Interviewer: The starting design is a nanobody, numbered sequentially along its chain: QVQLQESGGGLVQPGGSLRLSCAASGSISRFSLMGWYRQPPGKQREWVATISSGGRTYYADSVKGRFAISRDNAKNTVYLQMNDLKPEDTAVYYCNAQRGIASSWGQGTQVTVSS

Its target is 7,8-dihydroneopterin aldolase from Hyphomicrobiales: MIVTRRTIVVRNLEISLSIGIHPHEKAAPQRFLVSVELELDTGPAGASDSIRSTVDYDAICDFIRGLQNEPHIQLQETVAQRVLEFVLSIPGVAAATVETRKPDVFDDCEYVGVTITALKS

Predicted structure:
């Protein structure tokens, strides 16, 4: 067996976030979902059953949770860019995709969101 | 509730160095992340560096290679060594401690890089 791609996924981590340009959004936080997919560099990652041989996803989740304590954010793209900057700083990560979702914007829409994919420079 | 207090800020010339300290009122080993953020004049607060409880370090691209974050669990202190300082590093620097949804912030320390 030859492994050609490895990804780590955080799917729909829910936070309560102060975000948006509308007055009602500035007045109170809203439900906000963040997803991260990390593409790892090629190599023997996970060759041992050790947390030290893989990306620390607890750090990723706590970085995202920390956004709840930031001053009001205007745009979903800003959130995605901040999360991308953090995760692309992680050794062994080659690329990442961040998706944000505002699930409570419209009654007839599951969510309004942004997806950004970036490569480590 | 843990209280954080930053120190070590000041005025420095371009190319100079400063070491910031963040003293915690309790054990820092309980936090999954300790970090530094900065707010430049007229801009939003931005991430600078993070150290995990396991000792892994993470840096924003703008400071990588120039700044080093470290921790001393015995002194309940996190440090930011800032080398090769540039005018764009001018900001109020804040210490942060994070575990799950719980977050603590310091009051900030001013760093000014000017000739």
């Amino acid at each position: 067996m030859i492994v050609t791609r490895r990804t780590i996924v955080v799917r729909n981590l829910e936070i309560s976030l102060s975000i948006g340009i509308h007055p009602h959004e500035k007045a109170a936080p809203q439900r906000f979902l963040v997803s991260v997919e990390l593409e790892l560099d090629t190599g023997p990652a996970g060759a041992s059953d050790s947390i030290r041989s893989t990306v620390d996803y607890d750090a990723i989740c706590d970085f995202i949770r920390g956004l709840q304590n930031e001053p009001h954010i205007q745009l979903q793209e800003t959130v995605a860019q901040r999360v991308l900057e953090f995760v692309l700083s992680i050794p062994g990560v080659a690329a990442a995709t961040v998706e944000t979702r505002k699930p409570d914007v419209f009654d007839d829409c599951e969510y309004v969101g942004v997806t950004i994919t970036a490569l480590k420079s | 509730q843990v209280q954080l207090q930053e120190s070590g800020g000041g005025l420095v010339q371009p190319g100079g160095s400063l070491r910031l300290s963040c003293a915690a009122s309790g054990s820092i080993s309980r936090f999954s992340l300790m970090g530094w953020y900065r707010q430049p004049p007229g801009k939003q607060r931005e991430w600078v560096a993070t150290i995990s409880s396991g000792g892994r370090t993470y840096y924003a691209d703008s400071v990588k290679g120039r700044f080093a974050i470290s921790r001393d669990n015995a002194k309940n202190t996190v440090y930011l060594q800032m080398n090769d300082l540039k005018p764009e590093d001018t900001a109020v620097y804040y210490c942060n401690a994070q575990r799950g949804i719980a977050s603590s912030w310091g009051q900030g320390t001013q760093v000014t890089v000017s000739s």

How do they fit together?

Designer: Every structure and outcome here is a prediction, with no measurement behind it. The binder's framework Trp47 lies against target Phe63, Glu85, Phe86 and Ser89, and its CDR2 residues Thr50 and Tyr58 also meet Phe86. Target Asp62 hydrogen-bonds with binder Ser32 in CDR1 and the Gly100 backbone in CDR3, with binder Leu33 and Gln98 alongside. Each candidate is compared with the template, the best design so far.

Interviewer: Is the binder worse after p.Ser103Ala?

Designer: Yes, it is predicted to bind worse. Either side chain at this CDR3 position rests against target Asn69, but binder Gln98 loses its contact with target Asp62, so the cost may be indirect.

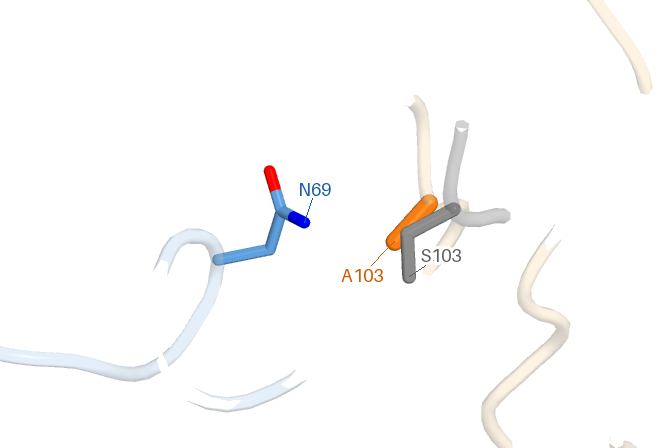
Substitution p.Ser103Ala beside target Asn69, with the old side chain gray, the new orange and the target blue. Each close-up shows one of several predicted models, with close polar atoms joined by dashes; the text goes by what most predictions agree on, which may be fewer bonds.

Interviewer: What consequence does p.Leu33Lys + p.Arg56Val + p.Tyr58Asn have?

Designer: Predicted binding becomes much weaker, and no reliable pose emerges. In the template, binder Leu33 and Tyr58 cover target Phe63 and Phe86, while binder Arg56 bonds to the target backbone. Polar replacements may suit those rings poorly, but no substitution is isolated.

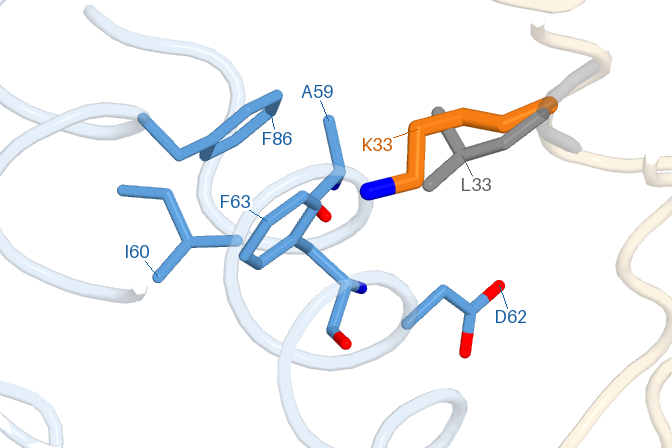
Substitution p.Leu33Lys, overlaid on the earlier pose, with target Ala59, Asp62 and Phe63.

Interviewer: Which way does p.Arg56Glu + p.Ala102Asp shift affinity?

Designer: Upward; predicted affinity rises, and this becomes the template. Binder Arg56 gives up backbone hydrogen bonds with target Ile51, Arg52 and Thr54, and neither new acid finds a lasting partner. Binder Gln98 gains contact with target Gly66, but the contacts hardly explain the improvement.

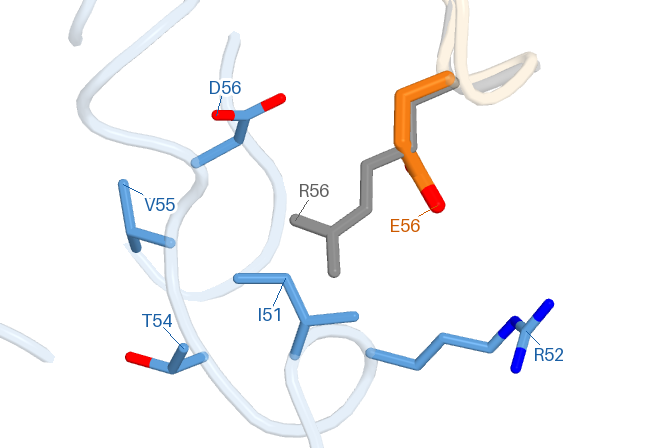
Substitution p.Arg56Glu near target Ile51, Arg52, Thr54 and Asp56.

Interviewer: Does p.Ser32Tyr impair binding?

Designer: No, predicted binding is left intact. The tyrosine trades serine's hydrogen bond with target Asp62 for one with target Asp56, and leans on neighbouring Asp58 and Ala59. The exchange appears even, and the template keeps serine.

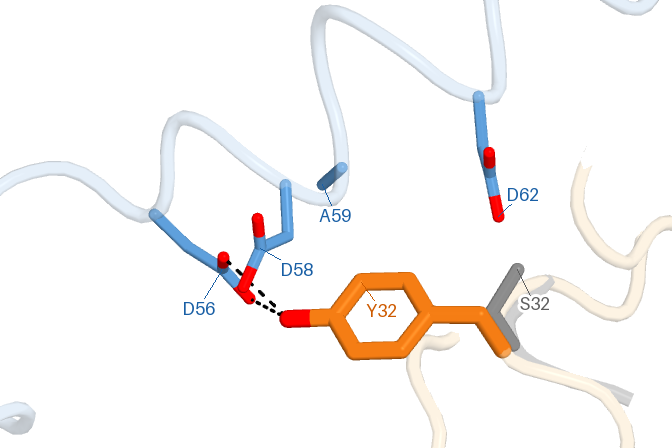
Substitution p.Ser32Tyr among target Asp56, Asp58, Ala59 and Asp62.

Interviewer: With p.Ser32Lys + p.Thr50Met, would the complex be more or less stable?

Designer: Much less stable, as modelled. Lysine touches target Asp62 without serine's hydrogen bond, and methionine reaches target Phe63 as well as Phe86. Despite new backbone bonds elsewhere, binder Asp61 ends up near target Glu85, where like charges may repel.

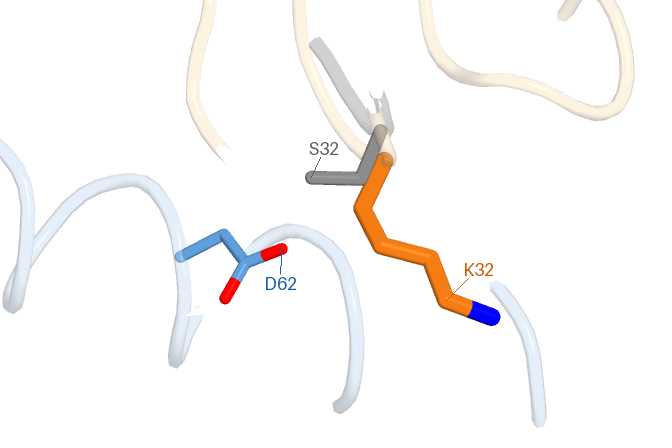
Substitution p.Ser32Lys beside target Asp62.

Interviewer: Evaluate p.Thr50Leu + p.Tyr58Phe: better, worse or equivalent?

Designer: A far worse binder in the prediction, with no dependable placement. Both original residues rest on target Phe86, and both substitutions remove a hydroxyl. Greasier side chains apparently don't guarantee a better fit on an aromatic patch.

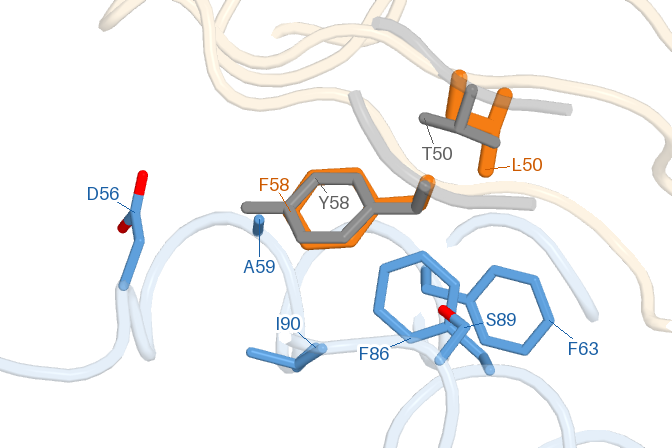
Substitutions p.Thr50Leu + p.Tyr58Phe near target Phe63, Phe86 and Ile90.

Interviewer: Is p.Ser32Asn + p.Thr50Asp worse than the template?

Designer: Yes, it is expected to bind far worse. The nanobody sits differently: its Asn32 has no stable partner, and its Asp50 leaves target Phe86 for Pro23 and a salt bridge with Lys26. A charge is probably unwelcome on the original hydrophobic patch.

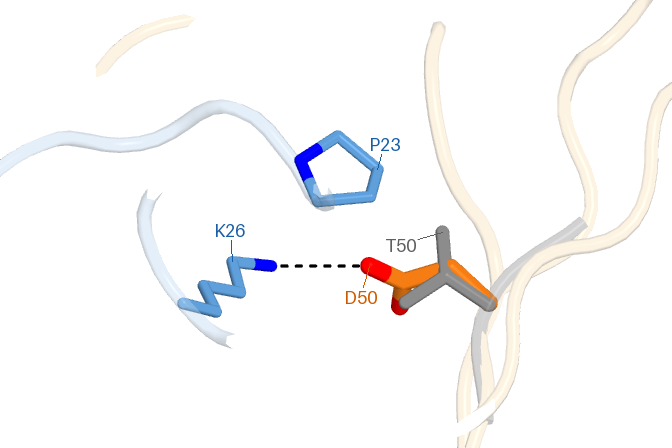
Substitution p.Thr50Asp near target Pro23 and Lys26, with the old binder overlaid on the new pose.

Interviewer: What does p.Ser103Thr do to binding?

Designer: Computed binding becomes much weaker. Threonine adds a hydrogen bond to target Asn69, yet binder Gln98 loses touch with target Gly66. The branched side chain may nudge CDR3 out of place, costing more than the bond repays.

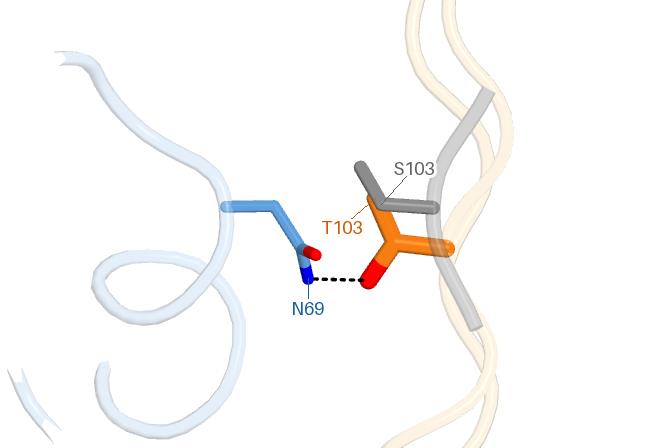
Substitution p.Ser103Thr beside target Asn69.

Interviewer: Predict where p.Thr50Lys moves affinity.

Designer: Downward; predicted affinity drops steeply. Lysine adds target Phe63 to the Phe86 contact, but burying its charge there is likely costly. Binder Trp47 also loses target Ser89, and binder Asp61 approaches the target's similarly charged Glu85.

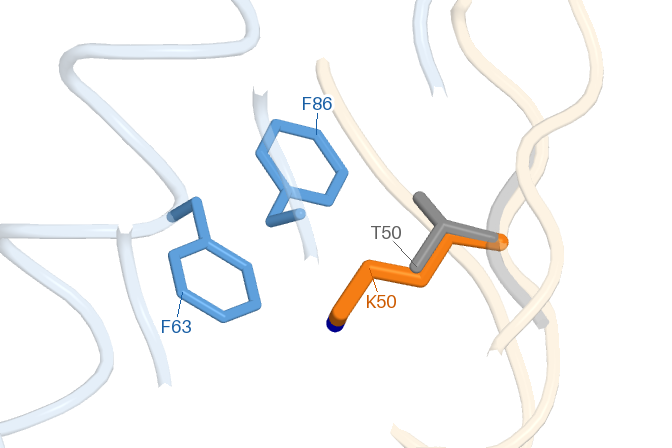
Substitution p.Thr50Lys with target Phe63 and Phe86.

Interviewer: Does p.Ser52Thr + p.Glu56Arg impair binding?

Designer: Yes, modelled binding is severely impaired. Binder Arg56 regains bonds to the backbone of target Ile51 and Thr54, while threonine, like serine, only grazes the target. The bond with target Arg82 passes from binder Gln44 to the Arg45 backbone. None of this clearly explains the loss.

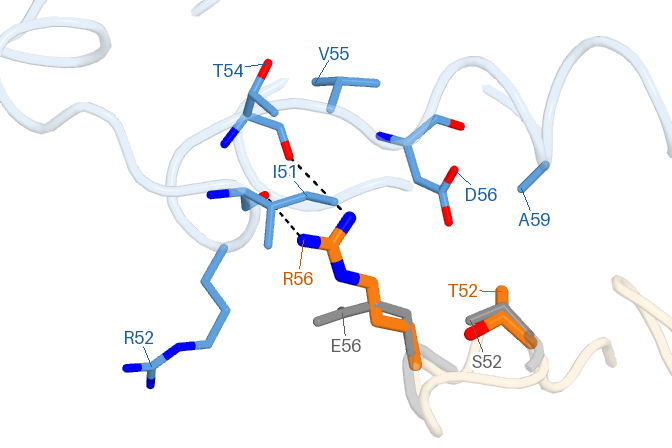
Substitutions p.Ser52Thr + p.Glu56Arg near target Ile51, Thr54, Asp56 and Ala59.

Interviewer: Would p.Gln98Met + p.Gly100Tyr make the complex more or less stable?

Designer: Far less stable by prediction, and the pose is uncertain. In the template, binder Gln98 meets target Gly66, and the binder's Gly100 backbone bonds to target Asp62. Glycine may permit a loop shape that tyrosine cannot, though methionine could share the blame.

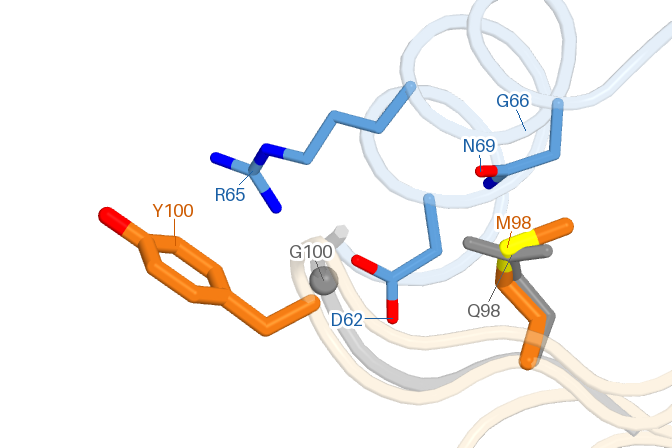
Substitutions p.Gln98Met + p.Gly100Tyr near target Asp62, Arg65 and Gly66.

Interviewer: Is p.Gly54Glu + p.Ile101Tyr + p.Ser103Ala better, worse or equivalent?

Designer: A better binder, as computed, and the new template. Where isoleucine only brushed the target, tyrosine bonds to the backbone of target Glu14 and lies against Ile15, Arg65 and Gln68. Binder Glu54 makes no lasting contact, and binder Ala103 stays on target Asn69. That alanine hurt when tried alone, so either its context matters or its companions outweigh it.

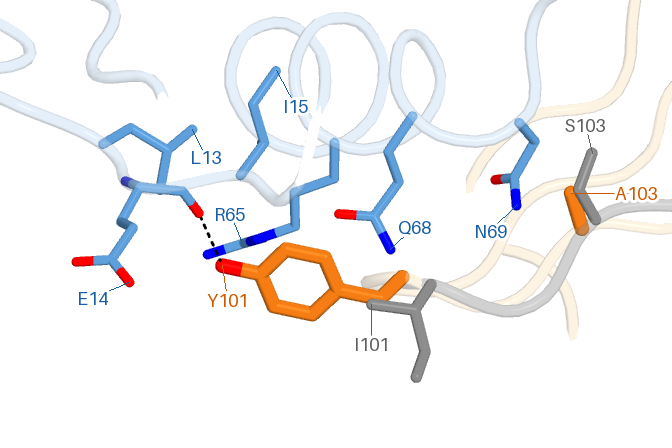
Substitutions p.Ile101Tyr + p.Ser103Ala with target Glu14, Ile15, Arg65, Gln68 and Asn69.

Interviewer: Is the binder worse after p.Ser32Arg?

Designer: No, it is predicted to bind about the same, so serine stays. Arginine replaces the hydrogen bond to target Asp62 with salt bridges to Asp58 and Asp62, while binder Arg45 loses its bridge to target Glu70. Gains and losses may cancel.

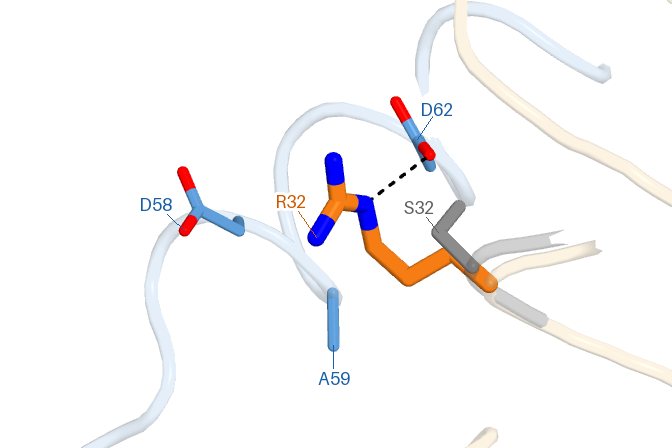
Substitution p.Ser32Arg near target Asp58, Ala59 and Asp62.

Interviewer: What follows from p.Ser52Asp?

Designer: Predicted binding becomes far weaker, without a trustworthy pose. Binder Ser52 sits just within reach of target Asp56, so an aspartate there plausibly brings repulsion. Even a marginal contact can restrict what fits.

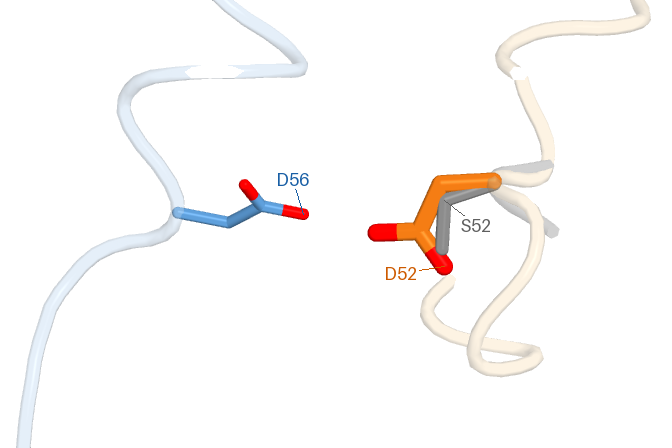
Substitution p.Ser52Asp, overlaid on the earlier pose, beside target Asp56.

Interviewer: In which direction does p.Gln98Val shift affinity?

Designer: Upward; expected affinity rises, and this candidate becomes the template. Valine keeps the contact with target Asp62 but leaves Gly66, whose backbone now bonds to binder Asn96. The binder's Tyr101 backbone also bonds to target Gln68. Some contacts go, including binder Leu33 with target Ala59, but the shorter side chain may let CDR3 settle closer.

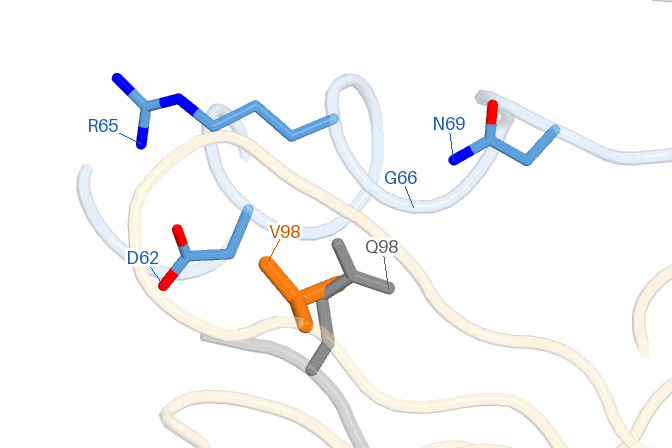
Substitution p.Gln98Val near target Asp62, Arg65, Gly66 and Asn69.

Interviewer: Does p.Tyr59Leu + p.Gly100Asp harm binding?

Designer: No, computed binding holds, and the template is unchanged. Binder position 59 skims target Ser89 either way, and binder Gly100 by now has only faint contact with target Asp62 and Arg65 to lose. Glycine is apparently dispensable in this setting.

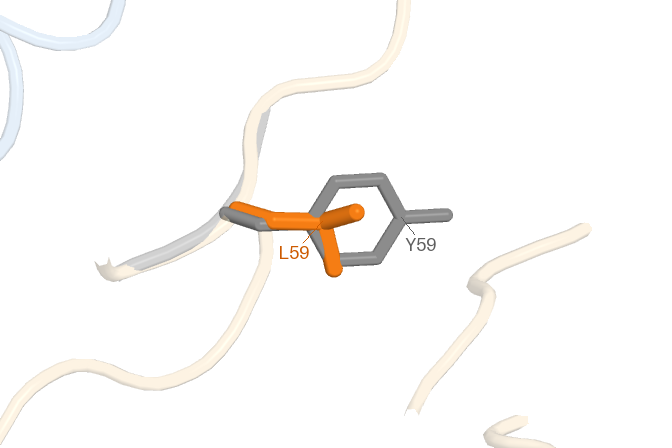
Substitution p.Tyr59Leu, with no target residue close enough to draw.

Interviewer: Would the complex be more or less stable with p.Val98Leu + p.Tyr101Ile + p.Ala103Ser?

Designer: Much less stable, the prediction says. Leucine meets target Gly66 instead of Asp62, and isoleucine scarcely reaches the target. Serine bonds to target Asn69 but lacks alanine's packing on Gly66 and Gln68. Binder Asn96 and Asp102 lose their hydrogen bonds too, suggesting that the whole loop loosens.

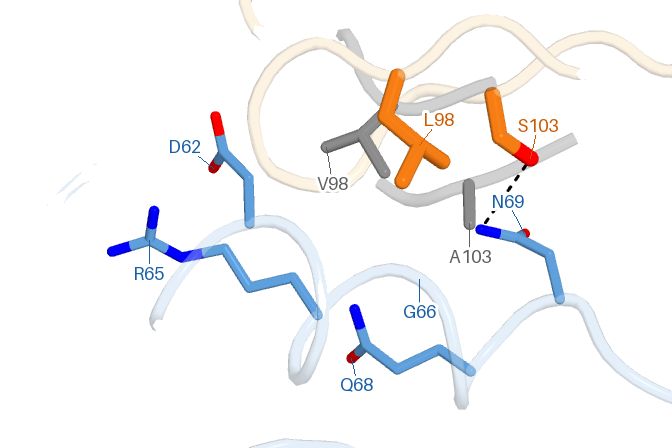
Substitutions p.Val98Leu + p.Ala103Ser with target Asp62, Gly66, Gln68 and Asn69.

Interviewer: How does p.Glu56Arg + p.Tyr101Ile rate?

Designer: Equivalent in predicted binding, so the template stands. Arginine only grazes target Thr54 and Asp56, where glutamate had no firm contact, and isoleucine keeps tyrosine's contacts. Tolerating arginine here casts suspicion on p.Ser52Thr in the earlier pair, although the template has since changed.

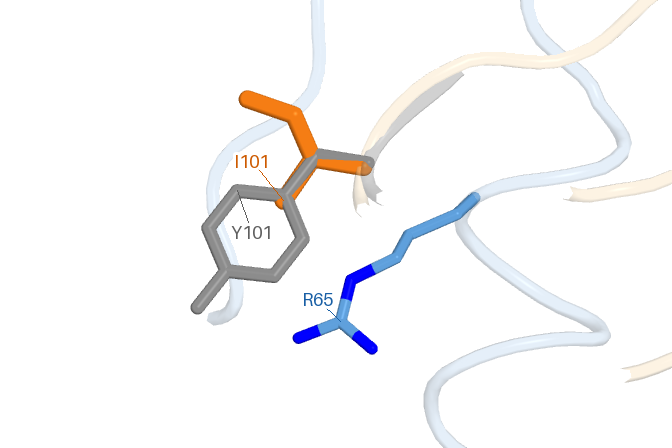
Substitution p.Tyr101Ile beside target Arg65.

Interviewer: Is the binder worse with p.Tyr101Ile alone?

Designer: No, modelled binding is about the same, and tyrosine stays. Both residues rest on target Arg65 and bond through their backbone to target Gln68, so the ring seems unnecessary here. That points to p.Val98Leu, p.Ala103Ser or both in the earlier loss.

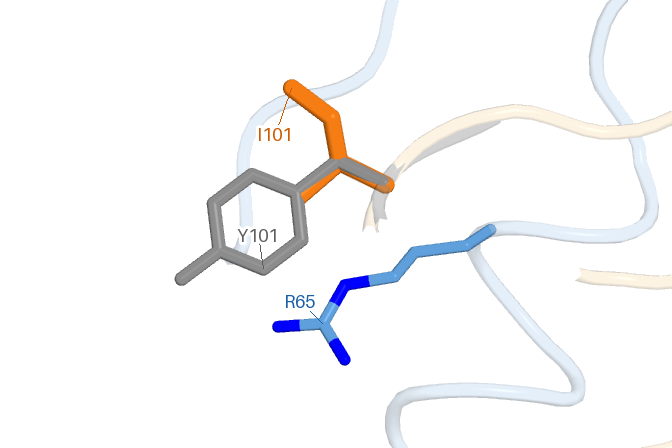
Substitution p.Tyr101Ile with target Arg65.

Interviewer: Which design comes out best overall?

Designer: The one carrying p.Gly54Glu + p.Arg56Glu + p.Gln98Val + p.Ile101Tyr + p.Ala102Asp + p.Ser103Ala: QVQLQESGGGLVQPGGSLRLSCAASGSISRFSLMGWYRQPPGKQREWVATISSEGETYYADSVKGRFAISRDNAKNTVYLQMNDLKPEDTAVYYCNAVRGYDASWGQGTQVTVSS

It is predicted to bind far better than the starting design, with a confidently modelled interface.

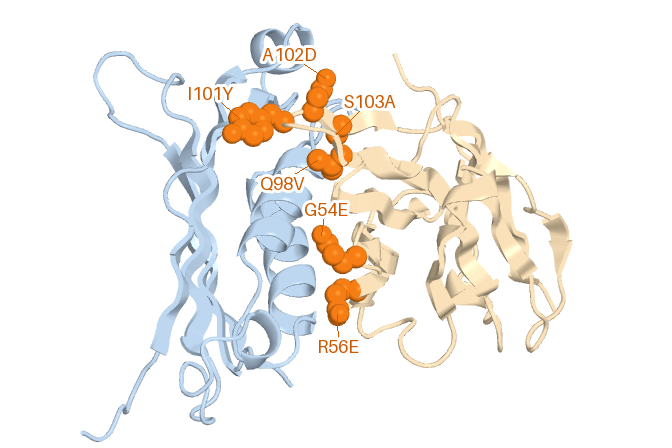
The whole final complex, target pale blue and binder pale orange, with side chains that differ from the start as orange spheres.

Interviewer: What does this target want from a binder?

Designer: The predictions favor covering two neighbouring areas. The hydrophobic helical patch of target Phe63, Phe86 and Ile90 takes binder Leu33, Trp47, Thr50 and Tyr58: uncharged side chains, with a small one at position 50. Every candidate that makes that threonine larger or charged fares far worse, though only lysine is tried alone.

Along target Asp62 to Glu70, they favor a close-fitting CDR3, held largely by hydrogen bonds involving backbone atoms. Compact Val98 and Ala103 suit the finished binder loop, supported by its Asn96 and Asp102 and by framework Trp105. Binder position 101 accepts tyrosine or isoleucine, and position 32 accepts serine, tyrosine or arginine, each engaging a target aspartate.

They disfavor charge against the target's phenylalanines, aspartate at binder position 52 and threonine at 103. They also warn against trusting an added hydrogen bond or salt bridge without checking what the rest of the interface gives up.